Target, HK97 gp10 family phage protein from Lactobacillaceae (possibly a single domain of it): MAGFTIDDAEFQAWTDRVNSKIATESVKHGLEVTMQRVKAQSMKAVKSRTPVDTGHLRQTWHADGPFITGTVIAIKLYNNTEYAPFVENGHRTRGGGGWVEGRFMLKDTVVEVEGQMPQLIAPSLERALRGLLD
Starting binder, a 94-residue minibinder: MKEETKEKIKVIKERLKKIYKILMRRKRKIRQRFQGGNSVEIVLPPPYIAFIIFRLLWRHMEKMEKKGGKPDEKLLERLAELIEKLEEYLEELE

The predicted pose of the binder on its target:
Amino acid sequence: MAGFTIDDAEFQAWTDRVNSKIATESVKHGLEVTMQRVKAQSMKAVKSRTPVDTGHLRQTWHADGPFITGTVIAIKLYNNTEYAPFVENGHRTRGGGGWVEGRFMLKDTVVEVEGQMPQLIAPSLERALRGLLD
Amino acid sequence: MKEETKEKIKVIKERLKKIYKILMRRKRKIRQRFQGGNSVEIVLPPPYIAFIIFRLLWRHMEKMEKKGGKPDEKLLERLAELIEKLEEYLEELE
Repeated sequence: MAGFTIDDAEFQAWTDRVNSKIATESVKHGLEVTMQRVKAQSMKAVKSRTPVDTGHLRQTWHADGPFITGTVIAIKLYNNTEYAPFVENGHRTRGGGGWVEGRFMLKDTVVEVEGQMPQLIAPSLERALRGLLD
Repeated sequence: MKEETKEKIKVIKERLKKIYKILMRRKRKIRQRFQGGNSVEIVLPPPYIAFIIFRLLWRHMEKMEKKGGKPDEKLLERLAELIEKLEEYLEELE
């Protein structure tokens, strides 16, 4: 098995040149629209995965963004309900004799959205990227 | 459609299929920062954008091929250049 280190800097430089060419207003707009669709799908998915019997947890999800810094774009999905981490990750029973498994609402939402990313790409991004390659 | 152009399209599609498989194995996942089980930040990294570009180009070529029209020769040249550079990078990685 051939094991040698390839300088990722050359691949990153090529990616950076492509990314610098796509830092136009039309591409930025297409990225924003795409990530707004990611945000909406993330809210839908995390709500559907939140147990109904946990009070108002299901109704307390928030999503911020998209946040754009250069070519980096992100959203933040959160719930400030104090007991949310215990529902997500699991917790001990009141009597201390057992463990309640986590529901992993956030973790499973991320997996779902990651798999759906190709379908969430906005047509405006497709048009902008095609124009860039002209 | 000229036979030379058909052959160019065939070659490009074969190279893109190989690149696509490699990128699907190595594309960066959506980056995540979990905080205490109550929040996550979902980030779209720049290499994923390059991956999207290759996917969009593939669909565009398929549409032009189905219509029986001539593909844009400039686009084919740019694709060949990008493919060559990516193949060189991937060969060194292997």

The complexes of binder and target described here are computed models, and the binding outcomes are predictions drawn from those models; nothing is measured. Residues are numbered along each chain as shown.

The binding site on the target combines an exposed strand edge with a largely greasy helical surface. The strand runs from Val72 to Asn79. Around it lie an N-terminal helix (Glu10, Ala13, Arg17, Val18, Ile22), a second helix with Leu31 and Met35, a helix with Leu106, Val110, Glu114 and Met117, and a C-terminal helix with Leu125, Leu129 and Leu133. Trp14 and Ile121 add further nonpolar surface, while Glu10, Arg17 and Glu114 supply charge.

In the starting model, the binder's second strand lies along the target strand. Binder Asn38, Val40, Ile42 and Leu44 form backbone hydrogen bonds with target Asn79, Leu77, Ile75 and Ile73 respectively. The binder's second helix places Tyr48, Ile49, Ile52, Ile53, Leu56 and Leu57 against nonpolar target side chains. Its third helix contributes Leu75, Leu82 and Arg78, whose side chain hydrogen-bonds to the backbone of target Leu133 and Asp134. This design is the first parent sequence; a variant replaces it only if its predicted binding is better.

What the Lys29Ala/Phe34Tyr variant is predicted to do to binding, relative to the parent sequence, is essentially nothing. Lys29, in a loop, makes only marginal contact with target Glu114, and Ala29 makes none that lasts. Phe34, on the first strand, rests against target Leu106, Lys107 and Val110; Tyr34 keeps the first two and loses Val110. Elsewhere, Lys85 gains a salt bridge with target Glu10, while Ile42 loses Val110 and Ile49 loses Leu31. The likely reading is that tyrosine, still aromatic, preserves most of the original packing. The parent sequence stays as it is.

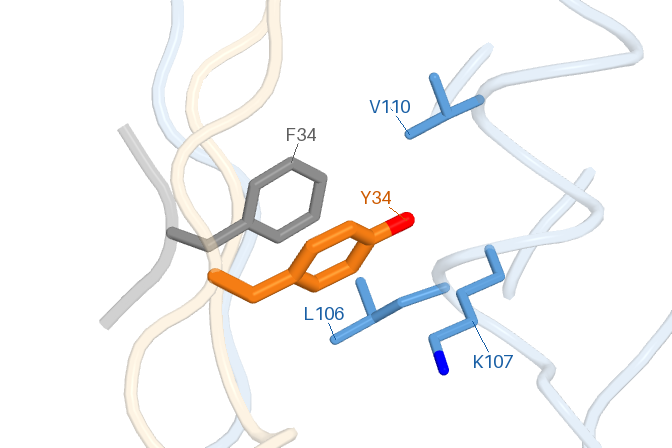
Phe34Tyr in close-up, with the old side chain gray, the new one orange, and target residues Leu106, Lys107 and Val110 blue. Dashes in these pictures mark polar contacts in a single prediction; a bond that most other predictions lack is treated as absent in the text.

With Ile42Val/Tyr89Met, the predicted affinity of the binder for the target falls. Ile42 sits mid-strand, paired through its backbone with target Ile75 and packed on Ile75 and Val110. Tyr89, on the third helix, has no steady target contact in the parent. The variant's model gives no reliable placement for either new residue. Valine is smaller than isoleucine and may fill this nonpolar spot less well, but the two mutations are not separated. The parent sequence is retained.

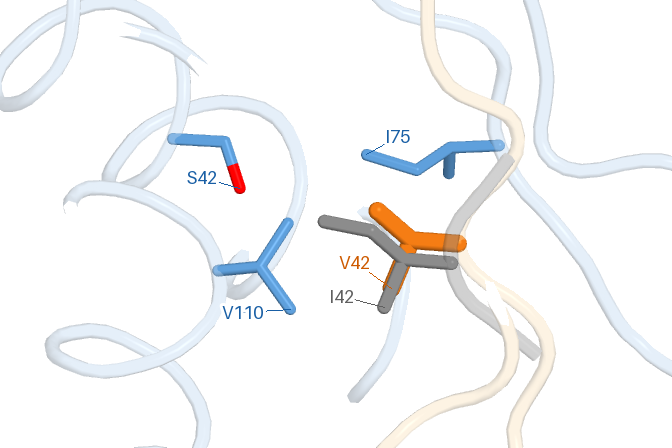
Ile42Val beside target residues Ser42, Ile75 and Val110.

I would call Asn38Gln/Lys63Ile a loser for predicted binding of the target. Asn38 opens the pairing strand: it shares a backbone hydrogen bond with target Asn79, its side chain hydrogen-bonds to that residue's backbone, and it packs on Pro85. Lys63, on the second helix, only grazes target Glu126. Neither replacement is placed with confidence. Glutamine keeps the amide but is longer, which may disturb a close fit; the contribution of Lys63Ile remains unknown. The variant is not carried forward.

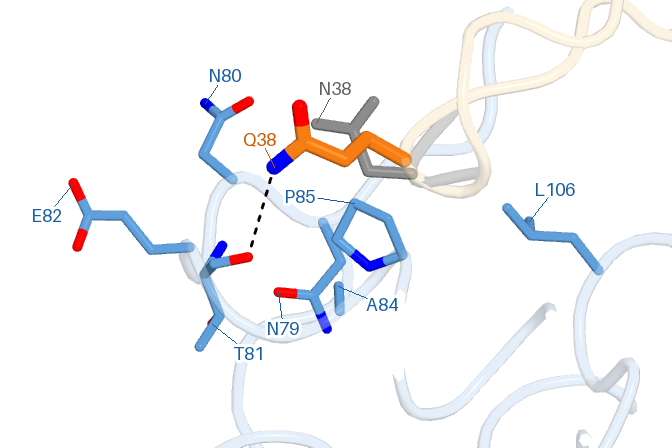
Asn38Gln, with target residues Asn79, Asn80, Thr81, Glu82, Ala84, Pro85 and Leu106 drawn.

With Val40Pro/Glu91Met introduced, the binder's affinity for the target is predicted to drop. Val40 lies in the pairing strand, bonded backbone to backbone with target Leu77 and packed on Leu77 and Val110. Glu91, on the third helix, has no steady contact with the target. The model does not resolve either new residue reliably. Proline lacks the backbone N–H that strand pairing commonly uses, so it is a plausible cause, though Glu91Met is not ruled out. The parent sequence does not change.

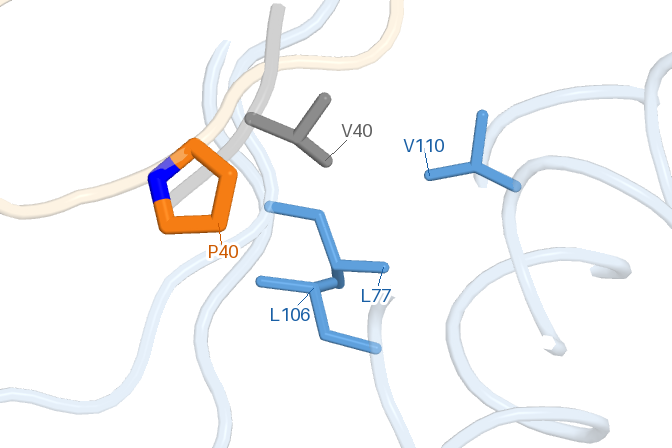
Val40Pro near target residues Leu77, Leu106 and Val110.

Following Asn38Tyr/Arg78Lys, this binder is expected to bind the target less tightly. Asn38 holds target Asn79 through both backbone and side chain, and Arg78, on the third helix, hydrogen-bonds to the backbone of target Leu133 and Asp134. The variant's model places neither Tyr38 nor Lys78 dependably. Tyrosine is much bulkier than asparagine and may not fit beside Asn79 and Pro85. Lysine keeps the positive charge of arginine, so charge alone does not account for any effect at position 78. The earlier parent remains in use.

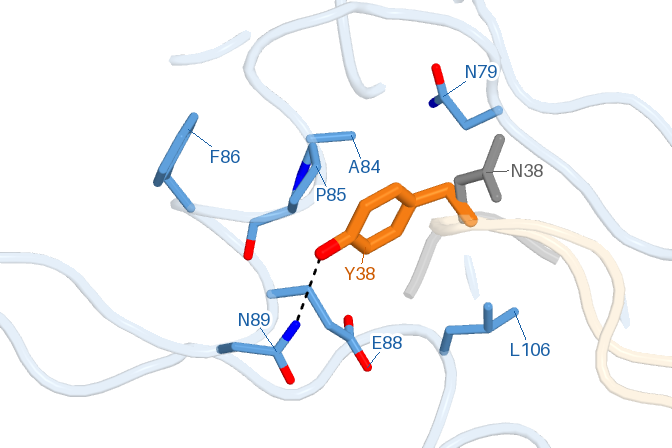
Asn38Tyr, with target residues Asn79, Ala84, Pro85, Phe86, Glu88, Asn89 and Leu106.

What the Pro46Ile/Ile52Met variant is predicted to do to binding, relative to the parent sequence, is next to nothing. Pro46, at the start of the second helix, makes slight contact with target Thr71, and Ile46 makes no steady one. Farther along that helix, Ile52 packs on target Ile121, whereas Met52 packs on Leu129. The whole binder shifts in the model: Pro45 gains contact with target Met117 as Tyr48 loses it. One nonpolar contact appears to stand in for another. The parent sequence is kept.

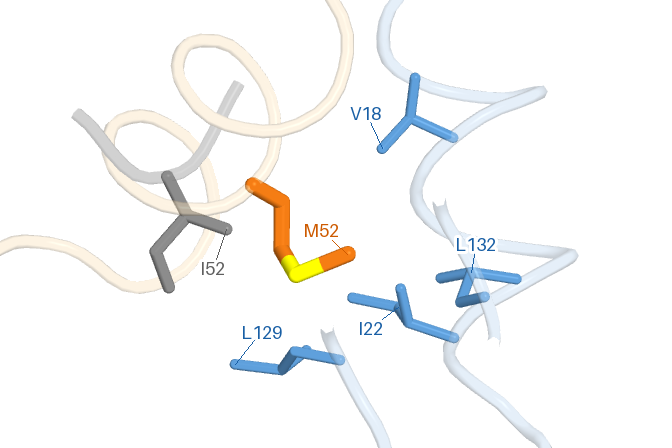
Ile52Met, with the old binder laid onto the new pose and target residues Val18, Ile22, Leu129 and Leu132 shown.

With Ile52Leu/Tyr89Val, the predicted affinity of the binder for the target stays about where it was. Ile52 packs on target Ile121, and Tyr89 has no steady target contact. Neither Leu52 nor Val89 has a trustworthy placement, so the contacts do not explain the result. Leucine and isoleucine are similar in size and equally nonpolar, which is at least consistent with little change. The parent sequence stands.

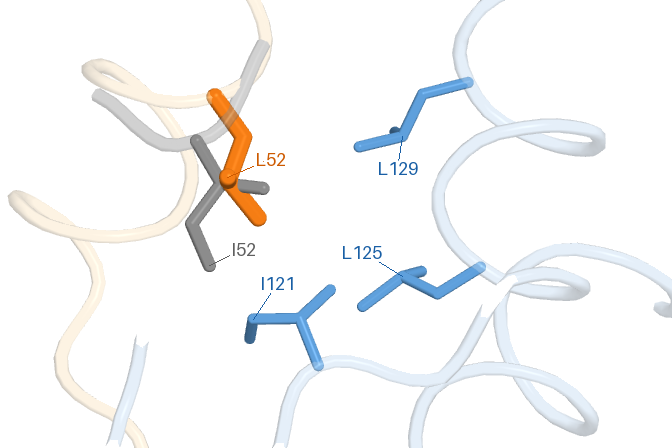
Ile52Leu beside target residues Ile121, Leu125 and Leu129.

I would call Ile52Leu/Lys85Ile a winner for predicted binding of the target. Leu52 keeps the parent's contact with target Ile121 and adds Leu129. On the third helix, Lys85 has no steady target contact, whereas Ile85 packs on Val18 and Lys21. Pro46 and Tyr89 also gain contact with Trp14, and Glu88 gains a salt bridge with Arg17. A nonpolar side chain probably suits the surface near Val18 better than a charged one. Because Ile52Leu brings no predicted gain beside Tyr89Val, Lys85Ile is a reasonable candidate for the benefit, but it is never tested alone. Both mutations enter the parent sequence.

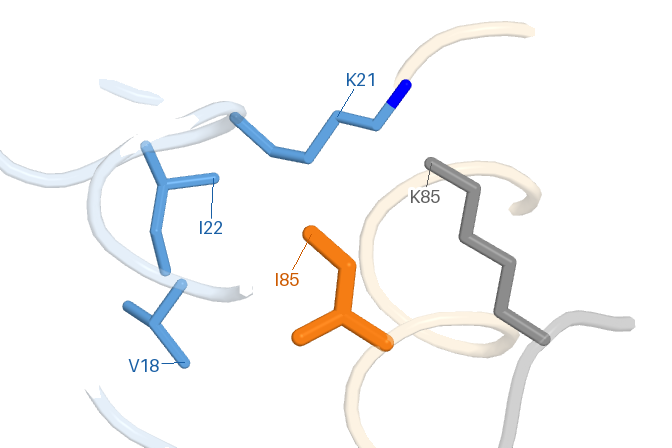
Lys85Ile, with the old binder laid onto the new pose and target residues Val18, Lys21 and Ile22 drawn.

With Asn38Tyr/Pro45Tyr introduced, the binder's predicted affinity for the target declines. In the parent, Asn38 still pairs with target Asn79 and packs on Pro85, while Pro45, in the loop after the strand, has marginal contact with Phe11. Neither tyrosine is confidently placed. As before, the bulk of Tyr38 may be hard to accommodate beside Asn79, but Pro45Tyr could also contribute. The parent sequence, now with Leu52 and Ile85, is unchanged.

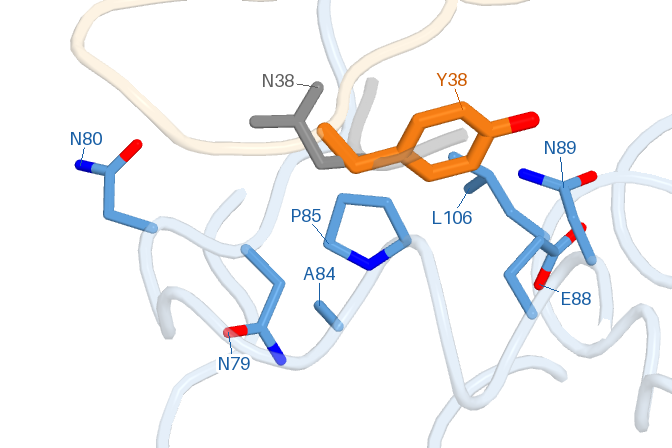
Asn38Tyr near target residues Asn79, Asn80, Ala84, Pro85, Glu88, Asn89 and Leu106.

Following Lys29Arg/Glu92Arg, this binder is expected to bind the target about as tightly as the parent sequence. Arg29 makes only slight contact with target Glu114, where Lys29 has no steady contact. Glu92, late in the third helix, forms a salt bridge with target Arg17; Arg92 instead forms one with Glu10 and packs on it, but lies close to the like-charged Arg17. A new attraction offset by a lost one plausibly explains the flat result. The parent sequence is not replaced.

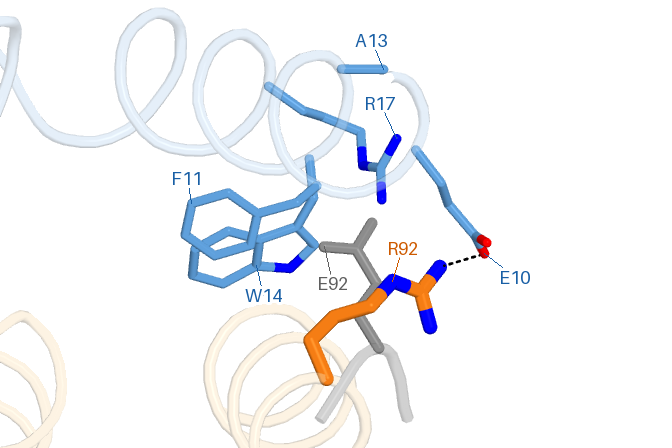
Glu92Arg, with target residues Glu10, Phe11, Ala13, Trp14 and Arg17 drawn.

What the Arg33Leu/Ile49Trp variant is predicted to do to binding, relative to the parent sequence, is reduce it. Arg33, on the first strand, packs on target Phe4, and Ile49, on the second helix, packs on Leu31. The model leaves both Leu33 and Trp49 without a dependable placement. Tryptophan is far larger than isoleucine and may crowd the space by Leu31, but the loss cannot be assigned to one mutation. The variant is set aside.

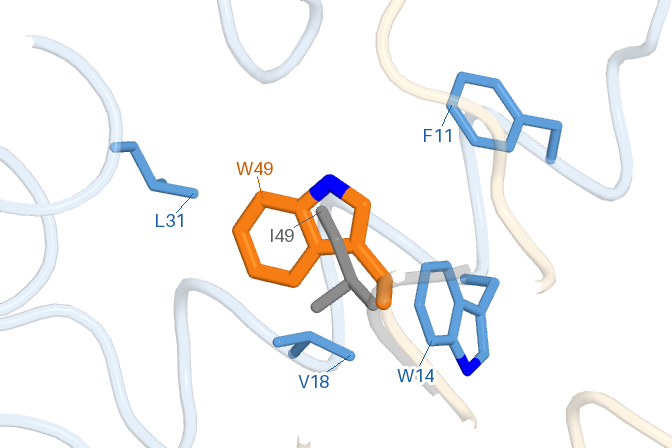
Ile49Trp beside target residues Phe11, Trp14, Val18 and Leu31.

With Glu41Arg/Tyr48Asn, the predicted affinity of the binder for the target goes down. Glu41, on the pairing strand, packs on target Lys76, and Tyr48, on the second helix, packs on Met117 and Ile121. Neither new residue has a reliable placement. Two unfavorable changes are plausible: arginine brings positive charge toward Lys76, and asparagine offers less nonpolar surface than tyrosine. Their shares cannot be told apart. The parent sequence continues as before.

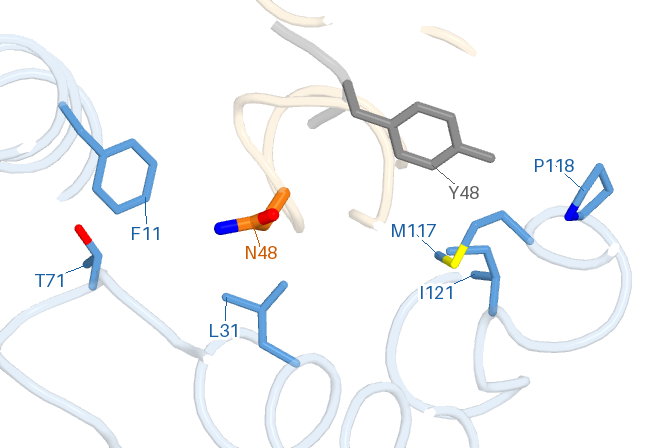
Tyr48Asn, laid onto the earlier design's pose, with target residues Phe11, Leu31, Thr71, Met117, Pro118 and Ile121.

I would call Pro47Ser/Tyr89Phe a large winner for predicted binding of the target. Pro47, near the start of the second helix, has no steady target contact; Ser47 hydrogen-bonds to Glu10 through both its backbone and its side chain. Tyr89 packs on target Trp14, and Phe89 keeps that contact while adding Glu10 and Ala13. Arg31 also gains a salt bridge with Glu10, Glu41 reaches Phe4 and Val43 reaches Phe11, although Glu92 loses its salt bridge with Arg17. Small, polar serine appears to suit Glu10, and nonpolar phenylalanine to suit Ala13 and Trp14. The two mutations arrive together, so neither earns sole credit. Both join the parent sequence.

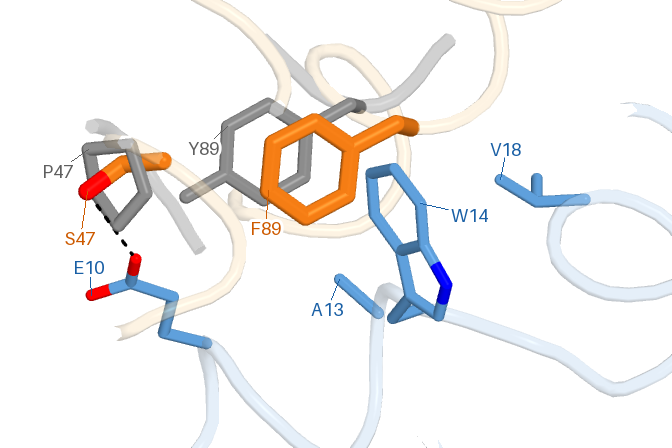
Tyr89Phe and Pro47Ser, with target residues Glu10, Ala13, Trp14 and Val18 drawn.

With Glu41Leu/Arg78Tyr introduced, the binder's predicted affinity for the target falls sharply. Glu41 packs on target Phe4 and Lys76; Leu41 keeps only Lys76. Arg78 hydrogen-bonds to the backbone of Leu133 and packs on Leu133 and Asp134, while Tyr78 has no steady contact. The modeled pose shifts, and Arg31, Val43 and Pro46 lose Glu10, Phe11 and Glu10 respectively. Arg59 also comes near like-charged Arg130. Losing arginine's positive charge beside Asp134 may hurt, but Glu41Leu is not excluded as a cause. The parent sequence is preserved.

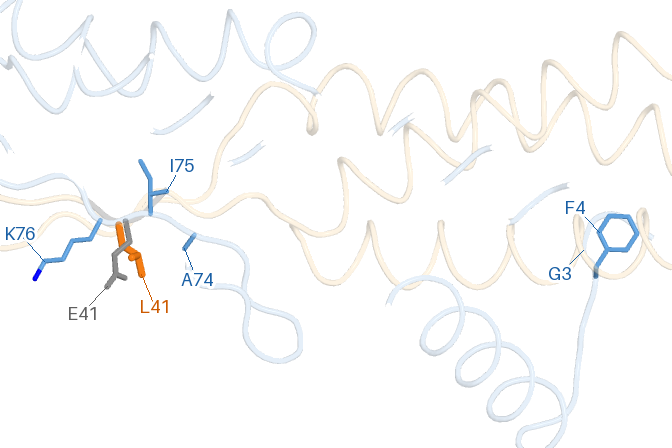
Glu41Leu near target residues Gly3, Phe4, Ala74, Ile75 and Lys76.

Following Ile30Leu/Arg78Tyr, this binder is expected to bind the target much less tightly. In the loop before the first strand, Leu30 keeps Ile30's packing on target Glu114 and Met117 and adds a backbone hydrogen bond to Glu114. Tyr78 packs on Ile22 but gives up Arg78's contacts with Leu133 and Asp134. Arg31 loses its salt bridge with Glu10, and Glu41 trades Phe4 and Lys76 for Ala74. Since position 30 retains its contacts, the loss of arginine at 78 is the more likely source, though not an isolated one. The parent sequence remains.

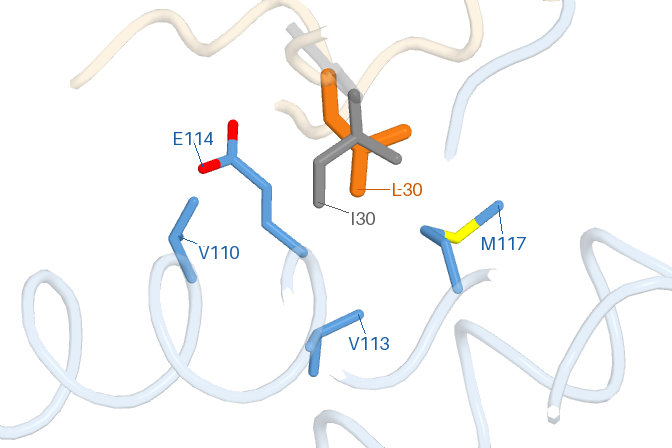
Ile30Leu beside target residues Val110, Val113, Glu114 and Met117.

What the Gly37Glu/Tyr48Glu variant is predicted to do to binding, relative to the parent sequence, is reduce it greatly. Gly37, in the turn between the strands, lies lightly against the target near Pro85 and Glu88; Glu37 packs on Pro85. Tyr48 packs on Met117, but Glu48 only brushes Pro118 and Ile121. The pose shifts, costing Lys29 its contact with Glu114, Arg31 its salt bridge with Glu10, and Asn38 its packing on Pro85. A charged side chain probably suits the nonpolar surface under position 48 poorly, though Gly37Glu may share the blame. The parent sequence holds.

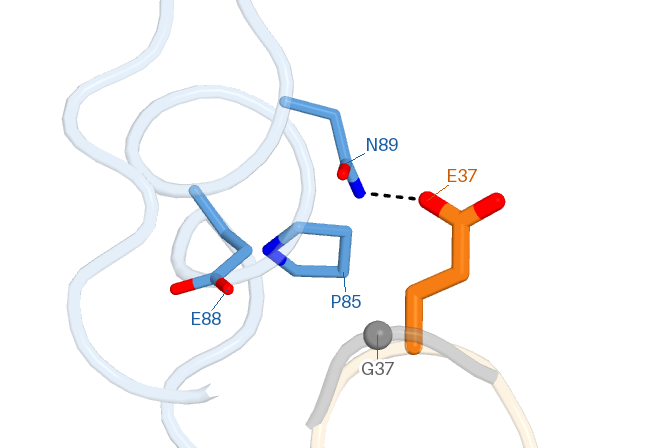
Gly37Glu, with target residues Pro85, Glu88 and Asn89 drawn.

With Ile53Met/Glu65Phe, the predicted affinity of the binder for the target drops by a large margin. Ile53, on the second helix, packs on target Ile22 and Leu129, and Met53 does the same. Residue 65, on that helix too, has no steady target contact either before or after. Away from both sites, Arg31 loses its salt bridge with Glu10, Val43 loses Phe11 and Pro46 loses Glu10, while Glu92 regains Arg17. The direct contacts do not explain so large a loss. The parent sequence is again unchanged.

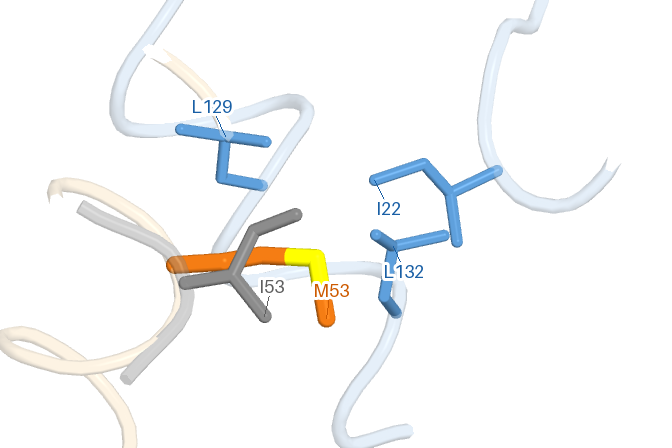
Ile53Met near target residues Ile22, Leu129 and Leu132.

The best design overall therefore carries Ile52Leu, Lys85Ile, Pro47Ser and Tyr89Phe, and its predicted binding is far better than that of the starting binder.

Final binder: MKEETKEKIKVIKERLKKIYKILMRRKRKIRQRFQGGNSVEIVLPPSYIAFLIFRLLWRHMEKMEKKGGKPDEKLLERLAELIEILEEFLEELE

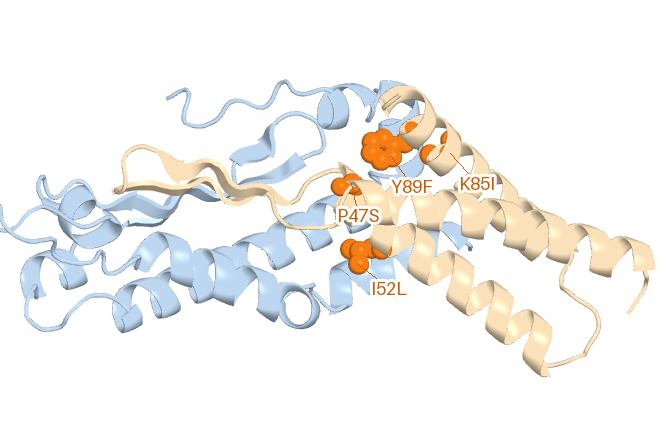
The whole final complex, with the target pale blue, the binder pale orange, and the side chains that differ from the start as orange spheres.

The predictions favor a binder that treats this target as three linked surfaces. Along the target strand, positions 38, 40, 42 and 44 carry the backbone pairing. Asparagine is favored at 38, where variants with glutamine or tyrosine all fare worse, and isoleucine at 42. Proline is best avoided at 40, and arginine or leucine at 41 in place of glutamate, though each of these lessons comes from paired mutations.

Against the helical surface, the second helix needs nonpolar side chains. Position 52 tolerates isoleucine, methionine or leucine, but tyrosine at 48 looks worth keeping over asparagine or glutamate. On the third helix, isoleucine at 85 and phenylalanine at 89 meet Val18, Ala13 and Trp14. Arginine at 78 is the safest choice for the Leu133 and Asp134 end, since every variant that replaces it is predicted to bind less well.

Around Glu10, small, polar serine at 47 and positively charged arginine at 31 suit the acidic side chain. The Arg31 salt bridge is missing from all four variants predicted to be much worse, which is a correlation rather than proof of cause. Position 29, at the rim, tolerates change. The main things to avoid are charge on the nonpolar patches, oversized side chains beside Asn79, and mutations that disturb the contacts with Glu10.